User: The target is a NUDIX domain-containing protein from the Terrabacteria group.

Target sequence: MDVTYSTSEGRFNYRVGAVAVDEGQLLVMRDWHCPYLYLPGGKVELHETAEDAVLRELREEMRAEARIVRPLWLSQAFFTEDASGERFHELCLYFLVSLPDSLSASHGETFSCEESGRRNAFFWLPFEQLEREYLYPSFIKSAIFDLPEHLELVSEVE

Starting nanobody sequence: QVKLQQSGGGLVQPGGSLRLSCAASESIAGINLSGWYRQAPGNQRELVATISRRGGTDYADSVKGRFTISRDNAKNTVYLQMNNLEPGDTAVYYCNLKKARGFRSYLDYWGQGTQVTVSS

Structure prediction before any mutation:
């Protein structure tokens, strides 16, 4: 059961995200319905650690057996979804992860279909191209050049 | 406010081809995602093809290999080339452009719809 709930005042989500880097490139994903790119990840389940959640999401989405290197950020994000008008309060723990060598850029895209018509693609994006992209979380565009040694709090207010 | 004008539909025999066009009233260089949807009577609207700002394309399994999405920024136009058409491709086709407004907030622009009919 995902740690998410709705109220009359908006929606709360608890998510994790994976930061994977290879030769000056960041692993990103796109759902083909969405105009933005984002990091691999997903919602944390009830009674699941954030570390287990990020590893589970990578296994499910990419069939990747990753390892946690360290936590990077706890992000708190506040935004409104235009399609629904719903206000979001989102917590996201981001982890630096290492991927198996077999998952270099030569592996091509991974696709998933859910409820007919959903499609996800994964690809490597050079750091110098991040600023040109509509990428969530946006702070990664600068932070990728100086990843923290210890967990830092980030606030994203829209 | 971007306005979209569609053209290029019609009646065609099975195996035939059509090219749909979607002309925007403003520059499309800043559009983050362009796409074509279709809706047959009694069905939900479904995504058929997309092209990102970077030029990456993706297609529904039912049209892969037969349809090609493209865009021409100089003409502010998005195209859908449809080859080897089948009766199951009969639908109203809608173009859609999505433009970033916030972190994950975006504007949707929709064309008026273009009927494509493949005779059985």

Model: All structures and binding outcomes discussed here are computed predictions, and none comes from an experiment.

User: Numbering each chain sequentially, what does p.Ser34Val in the binder's CDR1 do?

Model: It comes out about level with the starting design in the prediction. Neither serine nor valine makes a lasting contact with the target from this position. Binder Arg104 gains a backbone hydrogen bond to target Glu158, without evident benefit, and the starting design remains the current lead.

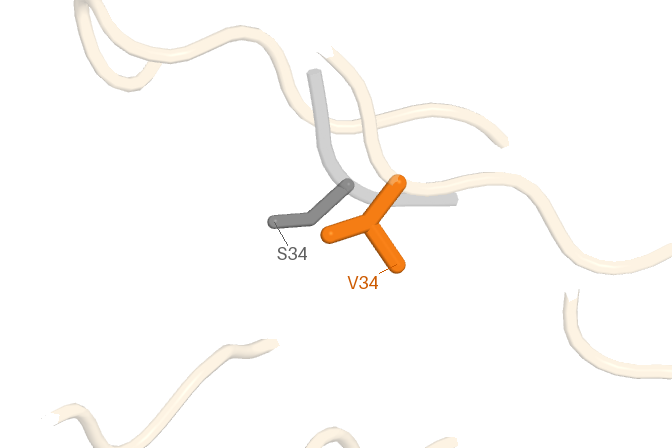
The site of p.Ser34Val, with the old side chain gray and the new one orange; target residues, blue in close-ups, are too distant to be drawn here. These views use one predicted model apiece and draw its polar contacts as dashes; the text goes by what most predictions agree on, which may be fewer bonds.

User: How does p.Lys98Thr in CDR3 fare?

Model: By the model, this candidate is far less likely to bind than the current lead. Binder Lys98 rests against target Pro35, whereas the threonine version cannot be placed reliably on the target. The long hydrocarbon stem of lysine may provide a reach that short, branched threonine lacks. Lysine stays.

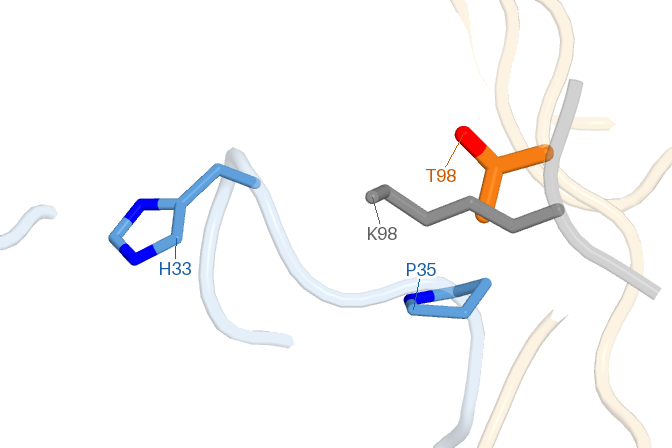
The p.Lys98Thr substitution beside target His33 and Pro35.

User: What about p.Phe103Arg + p.Tyr106Leu, both in CDR3?

Model: The pair falls far behind in the prediction and is dropped. Binder Phe103 lies against target Glu156, Val157 and Glu158, with backbone hydrogen bonds to target Tyr134 and Glu158. Arginine instead touches target Tyr136 and Glu158 and forms salt bridges with Glu156 and Glu158. Binder Leu106 keeps the tyrosine's contact with target Pro35 but lacks its backbone hydrogen bond to target Asp82.

Neighboring contacts also shift, and binder Arg101 loses its salt bridge to target Asp82. The new charge pairs apparently cannot make up for what the aromatic rings provide, though neither substitution can be blamed alone.

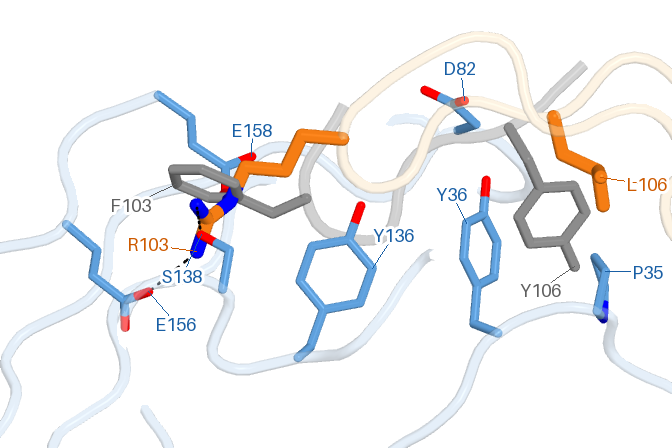
The p.Phe103Arg + p.Tyr106Leu substitutions among target Pro35, Tyr36, Asp82, Tyr136, Glu156 and Glu158.

User: What happens with p.Ser105Pro in the same loop?

Model: Binding becomes much less likely, by the model, so serine is retained. Binder Ser105 hydrogen-bonds to target Glu158 and makes a backbone hydrogen bond to target Tyr134. With proline, no dependable arrangement of the complex emerges. Proline has neither a hydroxyl nor a backbone amide hydrogen, and it restricts the shape of the chain, any of which could unsettle this loop.

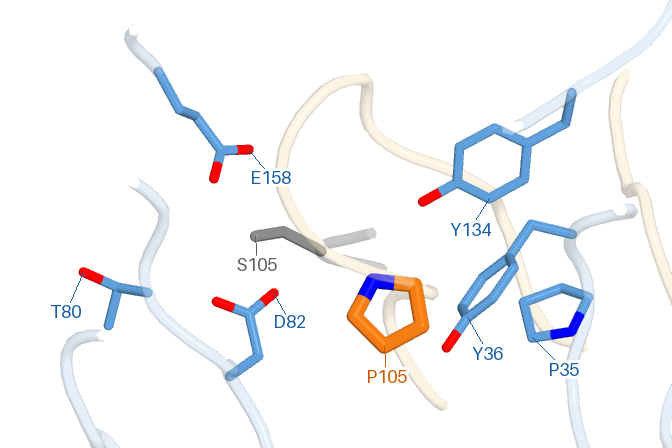
The p.Ser105Pro variant overlaid on the earlier design's pose, with target Pro35, Tyr36, Thr80, Asp82, Tyr134 and Glu158.

User: And p.Phe103Ala by itself?

Model: It comes out behind the current lead in the prediction and is set aside. The ring's packing along target Glu156 to Glu158 disappears, leaving alanine with only a backbone hydrogen bond to target Tyr136. Binder Arg104 picks up a salt bridge to target Glu158, but that seems insufficient. This isolated change suggests that a methyl group is too small to cover the surface phenylalanine occupies.

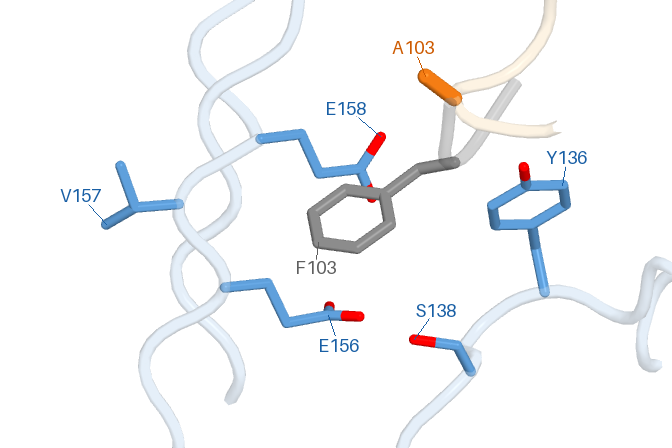
The p.Phe103Ala substitution with target Tyr136, Ser138, Glu156, Val157 and Glu158.

User: Back in CDR1, how does p.Asn32Ser compare?

Model: The model makes it less likely to bind, and asparagine stays. Both residues touch target Pro35, so the local contact does not explain the difference. Farther away, binder Phe103 loses its backbone hydrogen bond to target Glu158, and binder Gly102 switches its own from target Tyr134 to Tyr136. The cost may therefore be indirect, arising from how CDR3 sits.

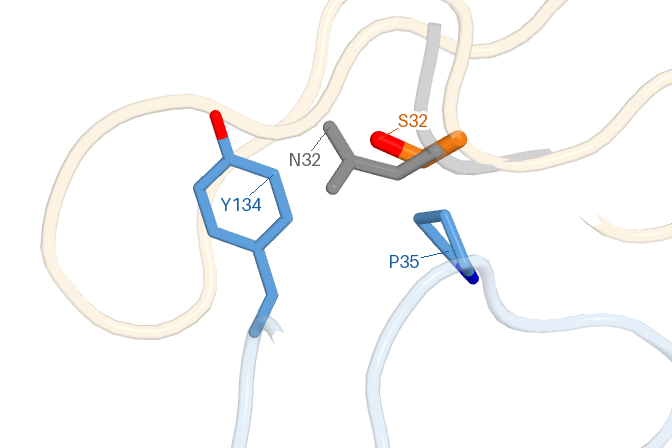
The p.Asn32Ser substitution near target Pro35 and Tyr134.

User: What does p.Arg101Tyr in CDR3 change?

Model: The prediction is essentially a tie, so the current lead stands. Binder Arg101 forms a salt bridge with target Asp82, while tyrosine leans on that same residue and hydrogen-bonds to it. Elsewhere, binder Arg53 gains a salt bridge to target Glu133, and some CDR3 backbone hydrogen bonds disappear. A positive charge at binder position 101 appears dispensable.

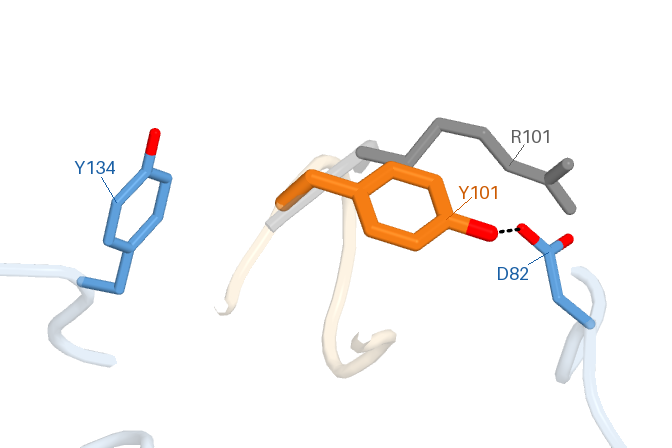
The p.Arg101Tyr substitution with target Asp82 and Tyr134.

User: How about p.Gly30Asp in CDR1?

Model: This candidate comes out ahead in the prediction and becomes the current lead. The contacts do not show why: neither glycine nor aspartate steadily touches the target, and binder Asn32 even loses its contact with target Pro35. Replacing a flexible glycine might restrain the loop in a useful shape, but that is conjecture.

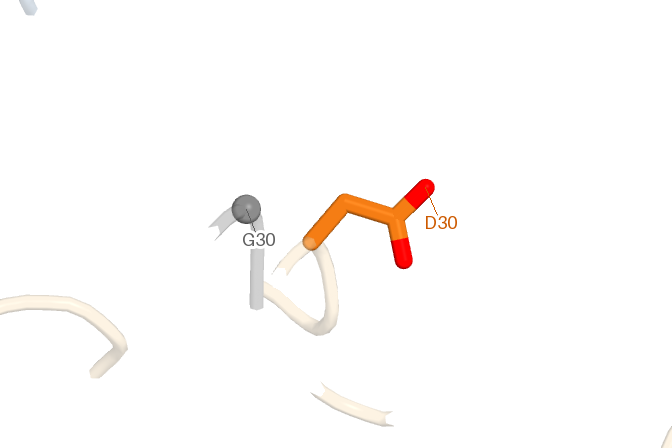
The site of p.Gly30Asp, with no target residue near enough to be drawn.

User: With binder Asp30 carried forward, what does p.Gly56Asp in CDR2 do?

Model: By the model, it is more likely to bind than the current lead, which it replaces. Glycine has no persistent target contact here, whereas aspartate lies against target Arg30 and forms a salt bridge with it. A side chain that reaches this arginine and offers a polar partner plausibly accounts for the gain. That holds even though binder Asp58 loses its salt bridge to target Arg119 and binder Asp108 now sits near the like-charged target Asp82.

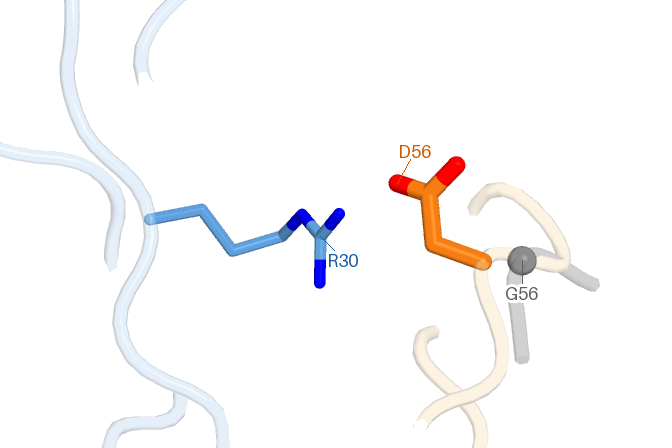
The p.Gly56Asp substitution beside target Arg30.

User: On that design, what comes of p.Leu33Ile + p.Asp56Ser, in CDR1 and CDR2?

Model: The prediction puts the pair far behind, and neither is kept. In the current lead, binder Leu33 nestles against target His33, Cys34 and Pro35, while binder Asp56 pairs with target Arg30. The candidate has no trustworthy placement from which to read new contacts. Isoleucine branches closer to the backbone and may fit that target loop poorly, and serine may be too short for the arginine, but the effects cannot be separated.

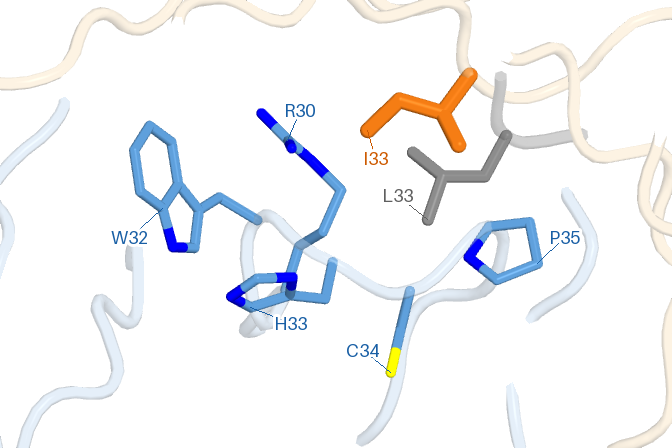
The p.Leu33Ile substitution with target Arg30, Trp32, His33, Cys34 and Pro35.

User: What is the outcome for p.Tyr106Met in CDR3?

Model: It is much less likely to bind, by the model, so tyrosine remains. Binder Tyr106 sits against target Pro35 and Tyr36 in the current lead. Methionine still touches the proline, but meets target Tyr36 through a backbone hydrogen bond instead. Binder Arg104 also loses a hydrogen bond to target Tyr36 while gaining a backbone one, and binder Phe103 leaves target Val157. A flat, rigid ring may brace this region better than a flexible chain can.

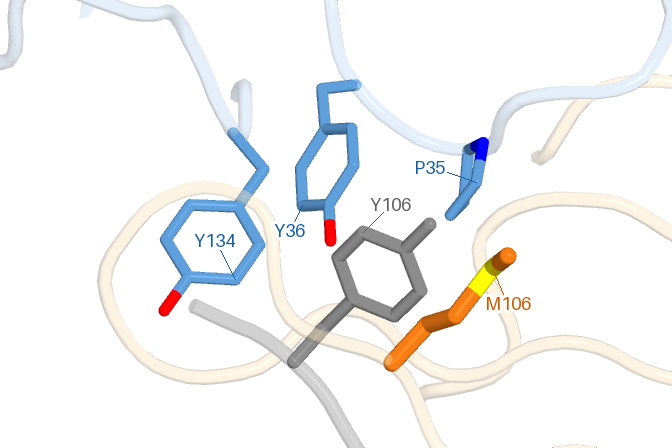
The p.Tyr106Met substitution among target Pro35, Tyr36 and Tyr134.

User: And p.Arg54Asp + p.Phe103Pro, in CDR2 and CDR3?

Model: Together they land far behind in the prediction and are discarded. In the current lead, binder Arg54 lies against target Phe123 and Glu133, forming a salt bridge with the latter. Aspartate pairs with target Arg132 instead, but brings its negative charge close to target Glu133.

Binder Phe103 by now touches target Ala77, Phe79, Tyr136 and Glu156 to Glu158, of which proline retains only Tyr136 and Glu158. Both charge repulsion and reduced packing could contribute, in unknown proportions.

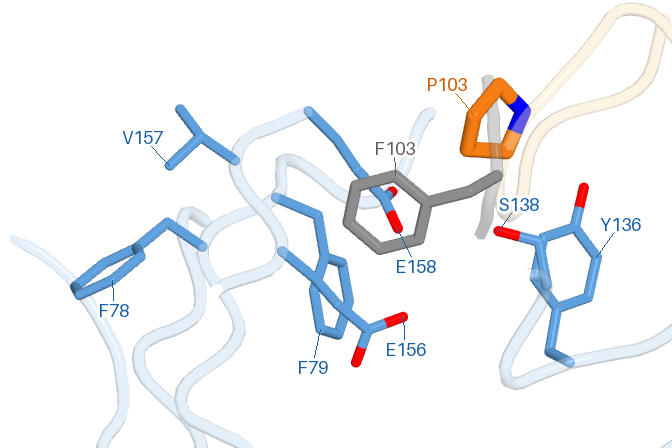
The p.Phe103Pro substitution with target Phe78, Phe79, Tyr136, Ser138 and Glu156 to Glu158.

User: What does p.Arg54Lys do alone?

Model: Lysine leaves the nanobody less likely to bind, by the model, and arginine is kept. The salt bridge to target Glu133 survives, but the packing against target Phe123 and Glu133 goes, as does the contact between binder Leu33 and target His33. Charge alone therefore seems insufficient. Arginine's broad, flat end may suit this partly aromatic patch better than lysine's small amino group.

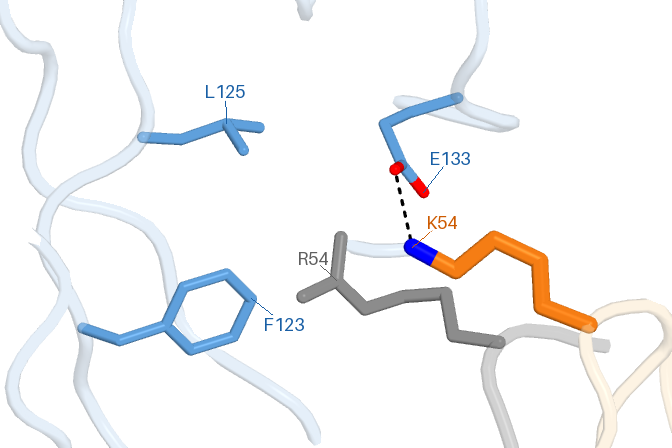
The p.Arg54Lys substitution near target Phe123, Leu125 and Glu133.

User: How does p.Arg101Lys + p.Asp108Thr in CDR3 fare?

Model: The pair comes out ahead in the prediction, and both substitutions enter the current lead. Beforehand, binder Arg101 forms a salt bridge with target Asp82 and hydrogen-bonds to the backbone of target Thr80. Binder Asp108 makes a backbone hydrogen bond to target Asp82 but also places a like charge beside it.

Afterward, lysine and threonine only graze target Asp82, and binder Lys98 gains a hydrogen bond to the backbone of target His33. Relief of the repulsion may outweigh the lost bonds, although neither substitution is tested alone.

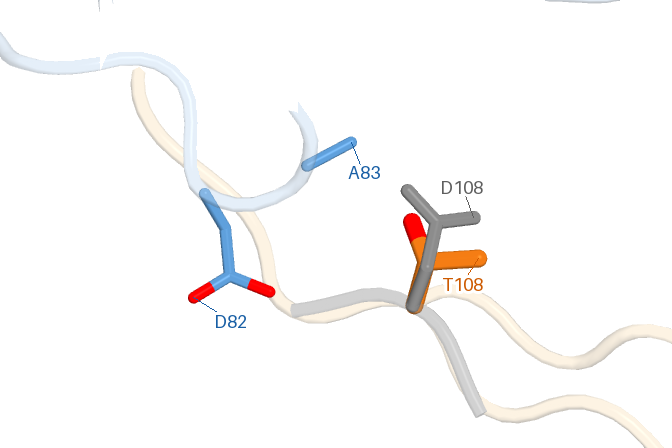
The p.Asp108Thr substitution beside target Asp82 and Ala83.

User: What about p.Asp56His in CDR2?

Model: By the model, it is about as likely to bind as the current lead, which keeps its aspartate. Histidine still rests against target Arg30, with a hydrogen bond replacing the salt bridge, while binder Arg54 loses contact with target Phe123. This suggests that a polar side chain reaching target Arg30 can serve without a negative charge.

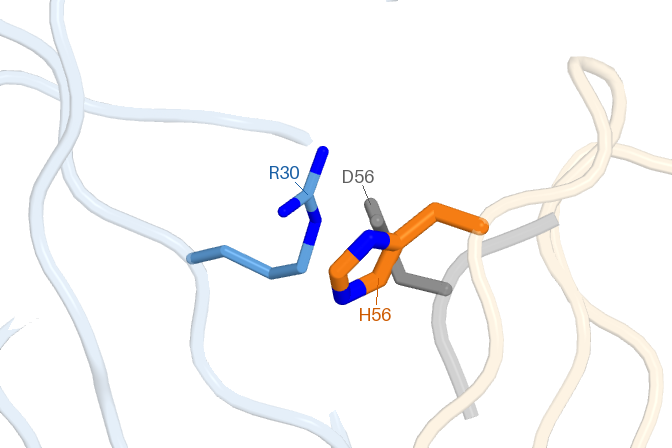
The p.Asp56His substitution beside target Arg30.

User: Which design is best overall?

Model: It is the one carrying p.Gly30Asp + p.Gly56Asp + p.Arg101Lys + p.Asp108Thr. It comes out far ahead of the starting nanobody in the prediction, and its interface is modelled with confidence.

Final sequence: QVKLQQSGGGLVQPGGSLRLSCAASESIADINLSGWYRQAPGNQRELVATISRRGDTDYADSVKGRFTISRDNAKNTVYLQMNNLEPGDTAVYYCNLKKAKGFRSYLTYWGQGTQVTVSS

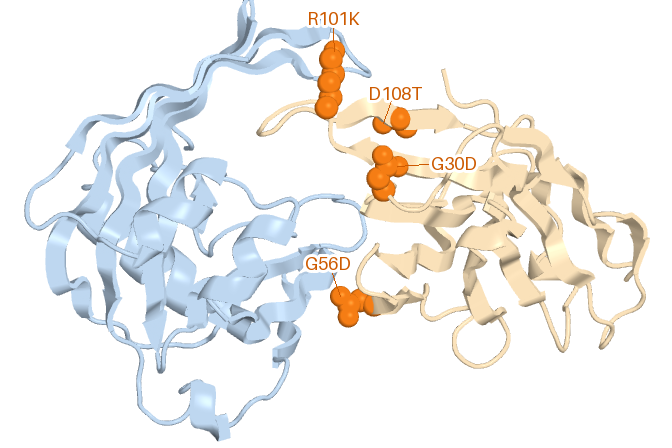
The whole final complex, with the target pale blue, the binder pale orange and the side chains that differ from the start as orange spheres.

User: What does this target want from a binder?

Model: The predictions favor a CDR3 that combines aromatic packing with hydrogen bonds. Binder Phe103 covers target Ala77, Phe79, Tyr136 and Glu156 to Glu158, while binder Tyr106 lies on target Pro35, Tyr36 and Tyr134. Between them, binder Arg104 and Ser105 make backbone hydrogen bonds to target Tyr134 and Glu158. The target loop from Trp32 to Pro35 is cradled by binder Asn32, Leu33, Leu47, Thr50 and the long side chain of Lys98.

Around CDR2, the predictions favor arginine at binder position 54, against target Phe123 and Glu133, and aspartate or histidine at binder position 56, against target Arg30. Binder Asp58 and Asp61 pair with target Arg30 and Arg119, respectively, though neither is varied. Binder Asp30 is favored for reasons the contacts leave open, and binder Lys101 with neutral Thr108 is favored as a pair near target Asp82.

The predictions argue against giving up the rings at binder positions 103 and 106, putting proline at 105, or shortening 32 to serine or 98 to threonine. They also disfavor lysine at binder position 54, where the salt bridge survives but the surrounding packing is lost.